Designing a nanobody against a MarR-type helix-turn-helix protein

The target is an HTH MarR-type domain-containing protein from Candidatus Micrarchaeota, possibly one domain of a longer chain.

Target sequence: MALRELLFRSKPLSILLQLKDTSKEWYASNLALASGTTYVHTTKLLKEFKKLNLVAFEQKGRTKRVKLTEKGTQVTAALNEMMVKLEEKEEKPVQK

The binder is a nanobody, numbered sequentially along its chain, and starts as: EVQLVESGGGLVQAGGSLRLSCVASGITDDAVLLAWYRQPPGNERDWVATIFIDVKIYADSVKGRFTVSRDNAKNTLYLQMNSLEPEDTATYYCWDFQNKIWGQGTLVTVSS

Predicted starting complex, target first:
């Protein structure tokens, strides 16, 4: 539980995990809202993700849709697997 | 083919420090999500630290004592271990979440 909360407090991780939901069209403004951060901070992180080939932008009129690349999908799946495994181990010790 | 090779392990006294290295070779695409795990004698592998871009996450048992970092120019992942305790004795492995590969491990022994 505590580790999952820590991972979601990281804005880069939160943004990447939001992009996993392909039922929504993502762009910088709604990613910022969903991740609890500013538009400027979100666009900066998305540019870094693009440099690392984790996301791609698709121009649609004046807006840019944000999608995970194949590499981005693999990384996001690995982060999710890590969270699940670590939550299983952390269940044991809520001790004082 | 992707390979991970750990080094820097050894025998150190309690309170001491070591720096482990994990050199990645193989594909040209940089790994973004890497971790250190450790396997104490007679136990399962335990997670130690993860690095994702510039985000660093640590197990509670090592927080404040260990620092994970990397040098992308050298394709090398580091683990700086300070204030070592006998309970840190283990074989340390690096793990690449994307390629799902382990290194061969490097042994760290911390004596009293």
């Amino acid at each position: 539980m505590a580790l999952r909360e820590l991972l979601f407090r990281s804005k880069p991780l939160s943004i990447l995990l939001q992009l996993k939901d392909t039922s929504k069209e993502w762009y910088a403004s709604n990613l910022a809202l969903a991740s609890g951060t500013t538009y400027v901070h979100t666009t900066k992180l998305l540019k870094e993700f693009k440099k690392l080939n984790l996301v791609a932008f698709e121009q649609k009129g004046r807006t840019k849709r944000v999608k995970l690349t194949e590499k981005g999908t693999q990384v996001t799946a690995a982060l999710n697997e890590m969270m699940v495994k670590l939550e299983e181990k952390e269940e044991k010790p809520v001790q004082k | 083919e992707v390979q991970l090779v750990e080094s820097g392990g050894g025998l150190v006294q309690a309170g001491g420090s070591l720096r482990l290295s994990c050199v990645a070779s193989g594909i040209t695409d940089d790994a973004v999500l890497l971790a250190w795990y450790r396997q104490p004698p007679g136990n399962e592998r335990d997670w130690v630290a993860t690095i994702f871009i510039d985000v660093k996450i640590y197990a509670d048992s090592v927080k404040g004592r260990f620092t994970v970092s990397r040098d992308n120019a050298k394709n090398t992942l580091y683990l700086q271990m300070n204030s070592l305790e006998p309970e840190d004795t283990a074989t340390y492995y690096c793990w690449d979440f994307q390629n799902k590969i382990w290194g061969q491990g490097t042994l760290v022994t911390v004596s009293s």

The site is mostly helical and hydrophobic. It includes the target's Leu3, Leu7, Pro12, Leu13, Leu16, Phe49, Leu52, Leu54, Val75, Ala78, Leu79, Met82 and Leu86, along with charged Lys71, Glu81 and Lys89. All structures and outcomes here are computed predictions, not measurements. Each step edits the incumbent, the best design so far, and is compared with it.

Step 1 changes the binder's Phe52 to Ile and Ile53 to Asp, both in CDR2. Phe52 touches the target's Pro12, Leu13, Leu16, Leu54, Val75 and Leu79, while Ile53 meets its Phe49 and Leu52. The pair is predicted to diminish binding sharply, and no reliable pose emerges. A charge against hydrophobic residues may be costly, though the smaller side chain at 52 could contribute.

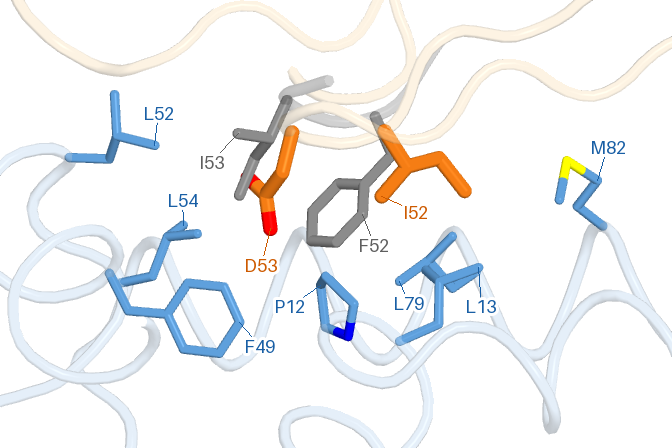
Phe52 to Ile and Ile53 to Asp on the earlier pose, with old side chains gray, new ones orange and target residues, including Leu13 and Phe49, blue. Throughout, dashed lines are the polar contacts of just the one model drawn; the description keeps to bonds found in a majority of the models.

Step 2 edits the binder's Asp30 to Glu, Thr50 to Ile and Phe97 to Tyr. Asp30 has a backbone hydrogen bond to the target's Lys71, Thr50 touches Met82, and Phe97 touches Ala78 and Met82. Together they are predicted to boost binding, and all are carried forward. Glu30 keeps the bond and reaches the target's Leu52, Ile50 and Tyr97 rest on Met82, and the binder's Lys100 gains a salt bridge to Glu81. Isoleucine plausibly suits methionine better than polar threonine does, but no single edit can take the credit.

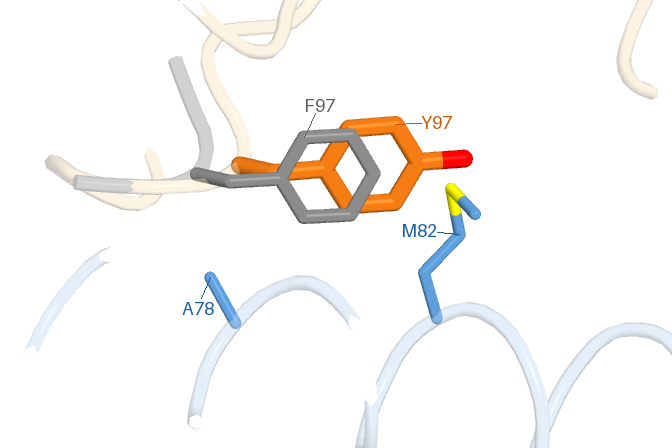
Phe97 to Tyr beside the target's Ala78 and Met82.

Step 3 turns the binder's Ile50 to Leu and Phe52 to Ser. Ile50 lies on the target's Met82, and Phe52 now contacts Pro12, Leu13, Leu16, Val75 and Leu79. Binding is predicted to diminish greatly, with no dependable pose. Small, polar serine probably leaves that hydrophobic patch unfilled.

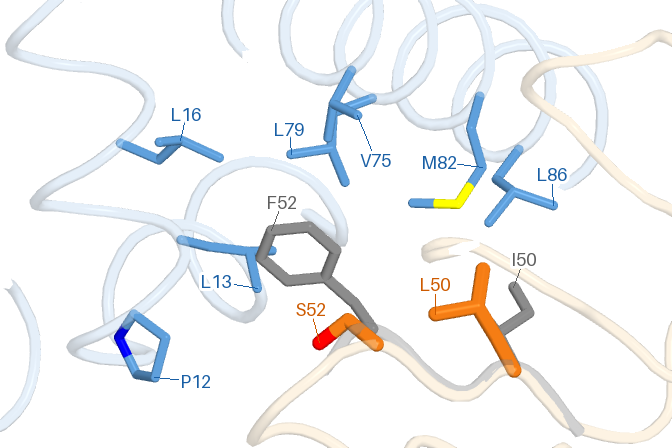
Phe52 to Ser and Ile50 to Leu on the earlier pose, near the target's Leu16, Leu79 and Met82.

Step 4 takes the binder's Phe52 to Tyr and Asp54 to Leu. Phe52 occupies the same patch, and Asp54 has no stable target contact. These edits are predicted to diminish binding severely, leaving the pose uncertain. Tyrosine may bury a hydroxyl without a partner, or losing Asp54 may alter the loop.

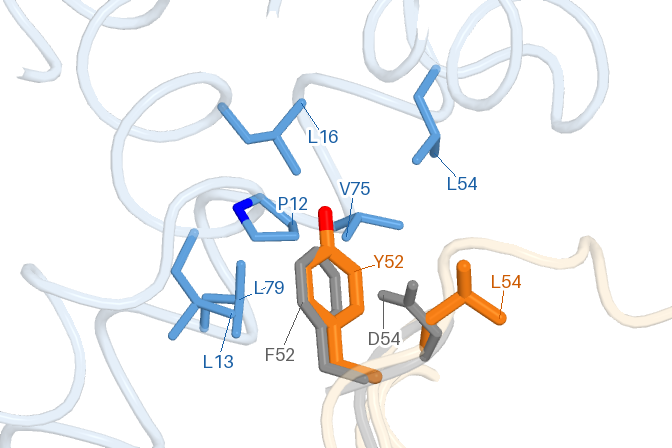
Phe52 to Tyr and Asp54 to Leu on the earlier pose, near the target's Pro12, Leu16 and Leu79.

Step 5 changes the binder's Asp29 to Ser in CDR1 and Asn99 to His in CDR3. Asp29 rests against the target's Lys71 in a salt bridge, whereas Asn99 has no lasting partner. The combination is predicted to boost binding and becomes the incumbent. Ser29 makes no persistent contact, and His99 only grazes the target's Gln74. The contacts do not explain the gain, but that salt bridge appears dispensable.

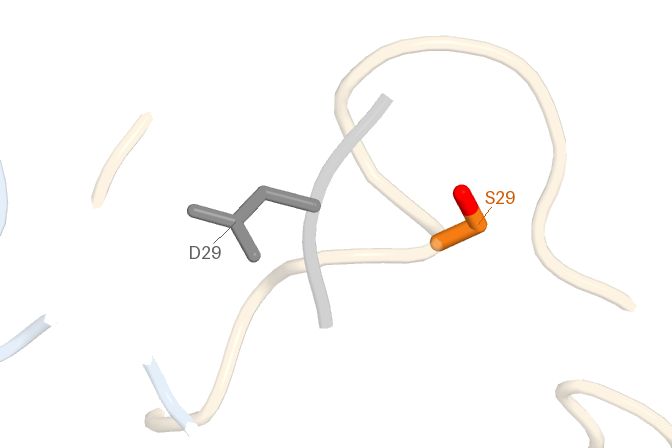
Asp29 to Ser, with the old binder laid onto the new pose and no target residue close enough to draw.

Step 6 edits the binder's Ile50 to Leu and Phe52 to Asp, at the target's Met82 and the patch around Leu16 respectively. The change is predicted to diminish binding drastically, and the variant cannot be placed with confidence. Burying a carboxylate among leucines is a likely cause, although the effect of leucine at 50 remains unseparated.

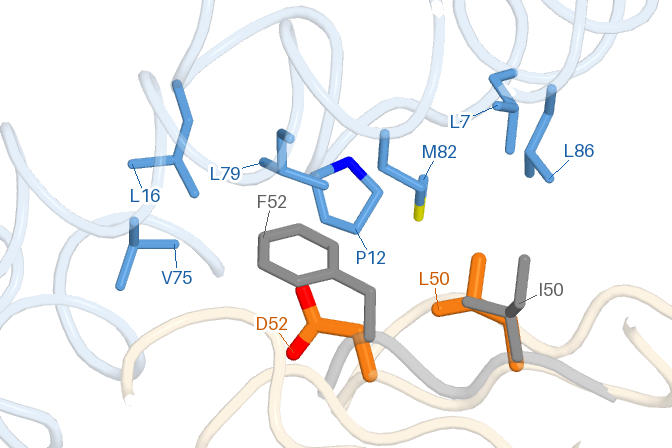
Phe52 to Asp and Ile50 to Leu on the earlier pose, near the target's Leu16, Leu79 and Met82.

Step 7 changes the binder's Leu33 to Phe and Ile57 to Pro. Leu33 touches the target's Ala78, Leu79 and Met82, while Ile57 has no consistent contact. Binding is predicted to diminish. Phe33 keeps those neighbors, and Pro57 reaches the target's Leu3 and Leu7, but the binder's Phe52 loses Pro12. The new ring may crowd the interface, or proline may strain the backbone.

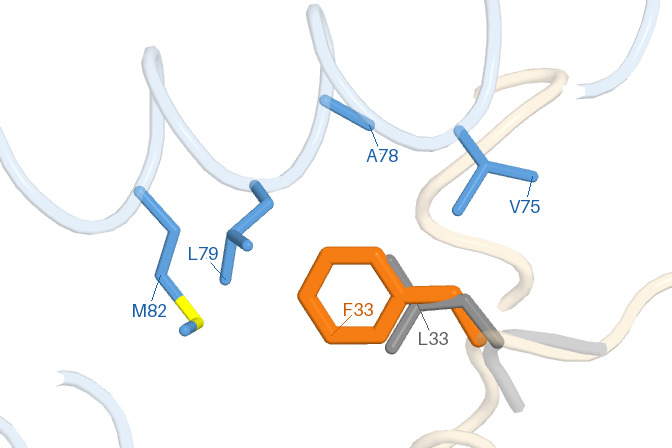
Leu33 to Phe beside the target's Val75, Ala78, Leu79 and Met82.

Step 8 turns the binder's Phe52 to Leu and Tyr97 to Ser. The former fills the target's Leu16 patch, and the latter lies on Met82. The prediction is for greatly diminished binding. Leucine retains only Leu13 and Leu16, and Ser97 still touches Met82. Shrinking both side chains at once probably leaves too much surface uncovered.

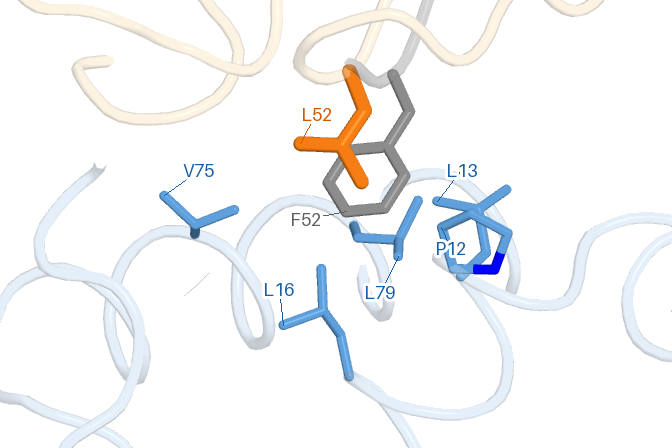
Phe52 to Leu among the target's Pro12, Leu13, Leu16, Val75 and Leu79.

Step 9 edits the binder's Ile50 to Phe and Ile57 to Trp. Ile50 contacts the target's Met82, and Ile57 has no regular partner. This pair is predicted to diminish binding. Phe50 adds the target's Leu7, and Trp57 meets Leu7, Ser10 and Leu13, yet the binder's Phe52 loses Leu79. The added bulk may buy peripheral contact at the expense of central fit.

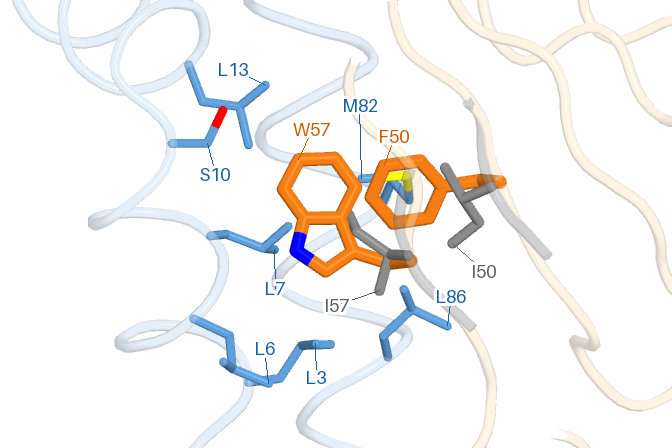
Ile57 to Trp and Ile50 to Phe beside the target's Leu7, Ser10, Leu13 and Met82.

Step 10 changes the binder's Leu33 to Asp and Phe52 to Leu. Leu33 covers the target's Ala78, Leu79 and Met82, and Phe52 shares Leu79 from the adjoining patch. Predicted binding diminishes steeply, and no trustworthy pose remains. Aspartate probably finds nothing on this nonpolar face to offset its charge.

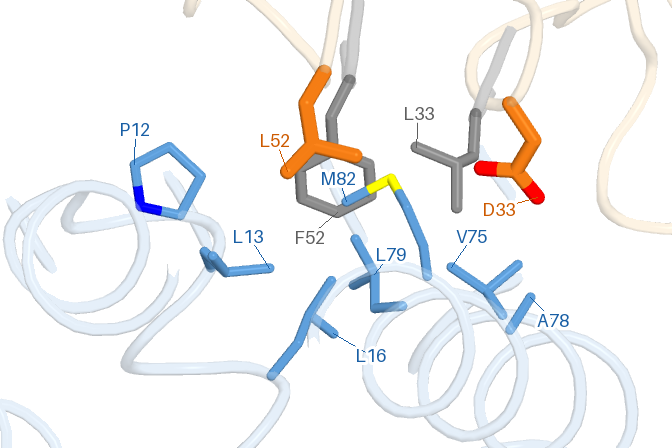
Phe52 to Leu and Leu33 to Asp on the earlier pose, near the target's Leu16, Ala78 and Leu79.

Step 11 takes the binder's Val32 to Phe and Leu33 to Phe. Val32 touches the target's Val75, and Leu33 touches Ala78, Leu79 and Met82. The edits are predicted to diminish binding. Phe32 extends to the target's Leu52, Leu54 and Lys71, and Phe33 keeps its partners, but the binder's Glu30 loses its hydrogen bond. Phe52 loses Pro12, as in step 7, suggesting that a ring at 33 disturbs nearby packing.

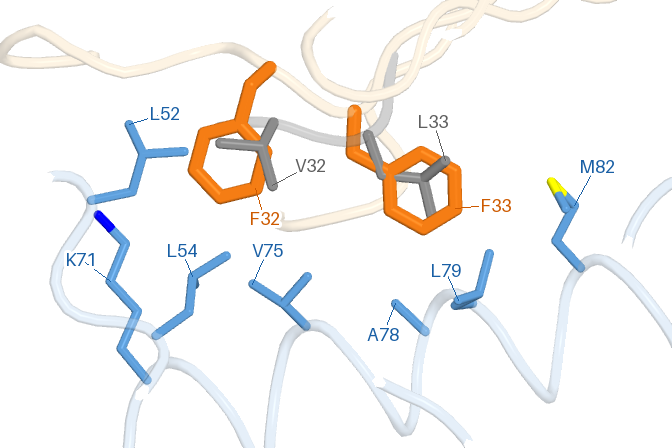
Leu33 to Phe and Val32 to Phe beside the target's Lys71, Val75, Ala78 and Leu79.

Step 12 edits the binder's Leu33 to Val and Phe52 to Leu, whose contacts center on the target's Ala78 and Leu16 and overlap at Leu79. Together they are predicted to diminish binding heavily, with no convincing pose. Both replacements are hydrophobic but smaller, so they may leave a gap.

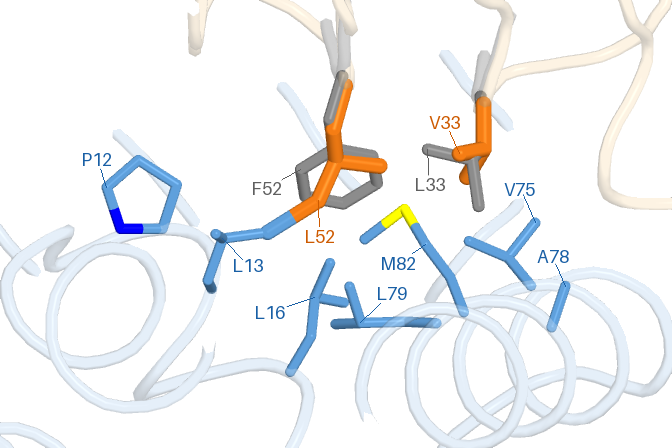
Phe52 to Leu and Leu33 to Val near the target's Leu16, Ala78, Leu79 and Met82.

Step 13 turns the binder's Phe52 to Met and Asp54 to Val. Phe52 sits in the target's Leu16 patch, while Asp54 holds no stable contact. Binding is predicted to diminish greatly, and the pose is unresolved. Methionine may fit poorly, but Asp54 is also lost in step 4 and could matter for loop shape or solvation.

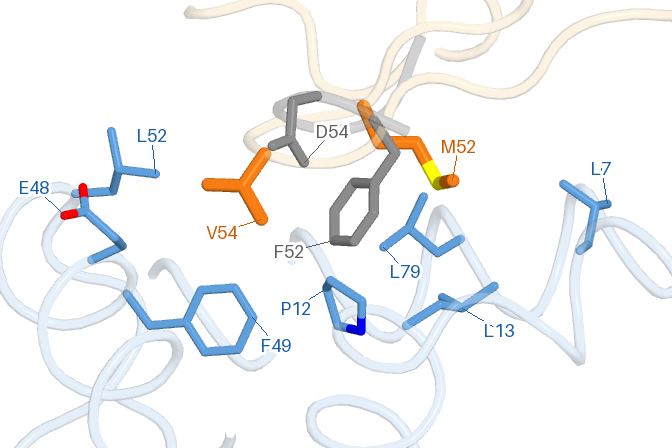
Phe52 to Met and Asp54 to Val on the earlier pose, near the target's Pro12, Leu13 and Phe49.

Step 14 changes the binder's Tyr97 to Leu and Gln98 to Leu. Tyr97 rests on the target's Met82, while Gln98 touches Val75 and makes a backbone hydrogen bond to Gln74. The result is predicted to diminish binding. Leu97 only brushes Ala78, Leu79 and Met82, and Leu98 lies against Gln74 and Val75 without the bond. The binder's Trp47 and Ile50 gain contact with the target's Leu3, while Glu30 loses its hydrogen bond and Asp46 its salt bridge to Lys89. The whole binder may have shifted.

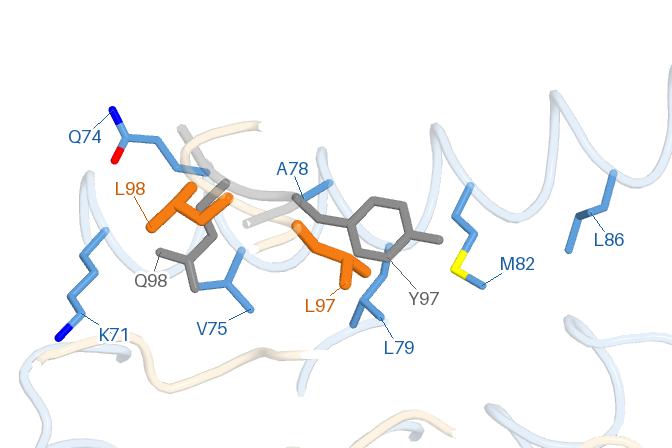
Gln98 to Leu and Tyr97 to Leu beside the target's Gln74, Val75 and Met82.

Step 15 edits the binder's Ile53 to Phe and Tyr97 to Phe. Ile53 contacts the target's Phe49 and Leu52, and Tyr97 contacts Met82. Diminished binding is the prediction. Phe97 stays on Met82, while Phe53 leaves Phe49 and touches the target's Pro12, Leu45, Glu48 and Leu52. The ring may be too large for isoleucine's niche, though losing the tyrosine hydroxyl could also count.

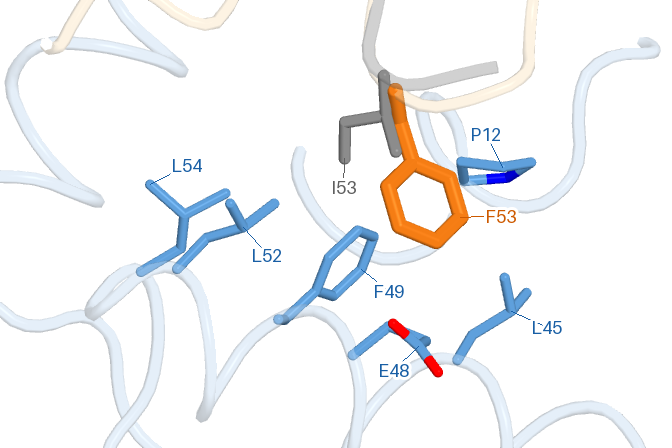
Ile53 to Phe near the target's Pro12, Leu45, Glu48, Phe49 and Leu52.

Step 16 changes the binder's Leu33 to Met and Phe52 to Ile. Leu33 covers the target's Ala78, Leu79 and Met82, and Phe52 spans Pro12, Leu13, Leu16, Val75 and Leu79. The pair is predicted to boost binding, and both edits are kept. Met33 retains the same partners, and Ile52 touches Leu13 and Met82. The binder's Ile53 gains the target's Leu54, and its Val55 gains Leu13. Flexible methionine may let the interface settle around the smaller isoleucine. Since Ile52 also appears in step 1, that predicted loss may reflect Asp53 or the absence of supporting edits such as Met33.

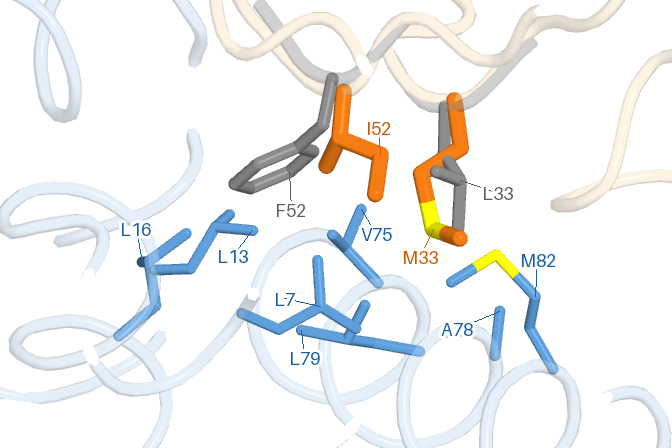
Phe52 to Ile and Leu33 to Met beside the target's Leu13, Ala78, Leu79 and Met82.

Step 17 takes the binder's Ile50 to Phe and Val55 to Leu. Ile50 touches the target's Met82, and Val55 touches Ser10 and Leu13. These edits are predicted to diminish binding sharply. Phe50 adds the target's Leu3, Leu55 trades its partners for Leu7, and the binder's Trp47 loses Leu86. As in step 9, larger side chains seem to displace existing contacts.

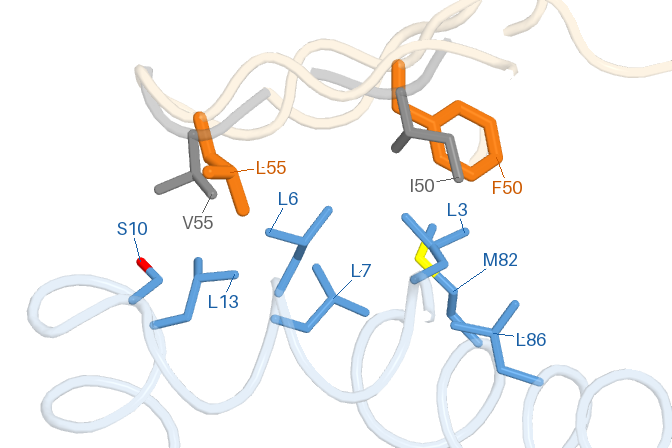
Val55 to Leu and Ile50 to Phe beside the target's Leu3, Leu7, Leu13 and Met82.

Step 18 edits the binder's Asp54 to Ile, Tyr97 to Asn and His99 to Phe. Asp54 grazes the target's Pro12, Tyr97 lies on Met82, and His99 skims Gln74. Binding is predicted to diminish greatly, with no credible pose. Asparagine may cover Met82 poorly, and a hydrophobic residue again replaces Asp54, but the causes cannot be separated.

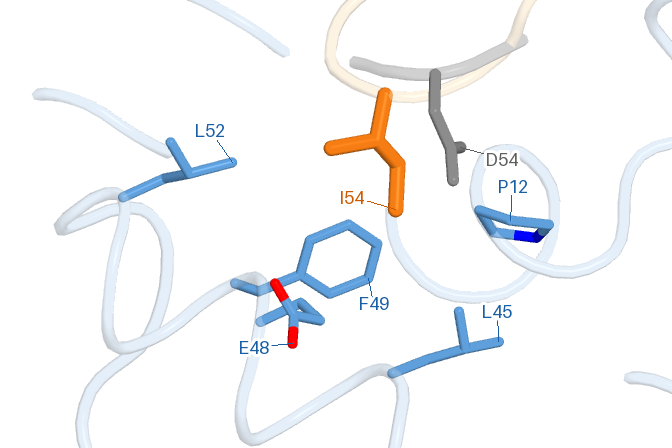
Asp54 to Ile on the earlier pose, near the target's Pro12, Glu48 and Phe49.

The best design is the incumbent from step 16, carrying Ser29, Glu30, Met33, Ile50, Ile52, Tyr97 and His99. It is predicted to bind far better than the start, with moderate confidence in its interface.

Final sequence: EVQLVESGGGLVQAGGSLRLSCVASGITSEAVMLAWYRQPPGNERDWVAIIIIDVKIYADSVKGRFTVSRDNAKNTLYLQMNSLEPEDTATYYCWDYQHKIWGQGTLVTVSS

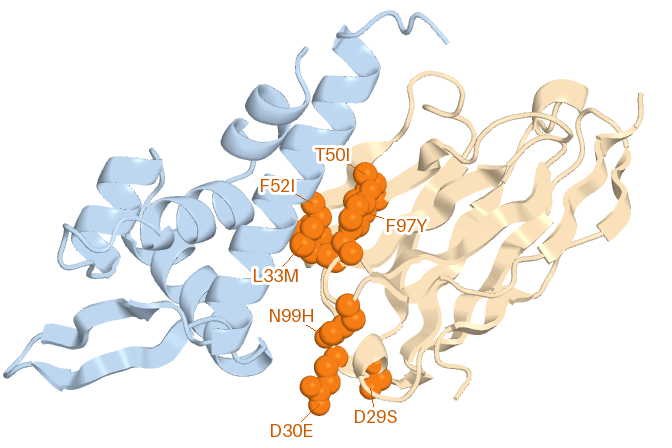
The final complex, with the target pale blue, the binder pale orange and side chains that differ from the start as orange spheres.

The predictions favor a closely fitted hydrophobic center. The binder's Met33, Ile50, Ile52 and Tyr97 converge on the target's Met82, with Met33 also covering Ala78 and Leu79, and Ile52 reaching Leu13. Position 52 is best served by isoleucine paired with Met33, or otherwise by phenylalanine, and position 97 by an aromatic ring. Around them, compact aliphatic residues are favored: Val32 on the target's Val75, Ile53 on Phe49, Val55 on Leu13, and Ile57 on Leu3 and Leu7. Framework Trp47 covers the target's Leu86.

At the rim, the favored design keeps salt bridges from its Asp46 to the target's Lys89 and from its Lys100 to Glu81, plus the backbone bond from its Glu30 to Lys71. Although these lessons come from combined edits, the predictions argue against aspartate at binder positions 33, 52 or 53, small polar residues at 52 or 97, hydrophobic replacements for Asp54, and new rings at 32, 33, 50, 53 or 57. They favor a snug fit over simply touching more of the target.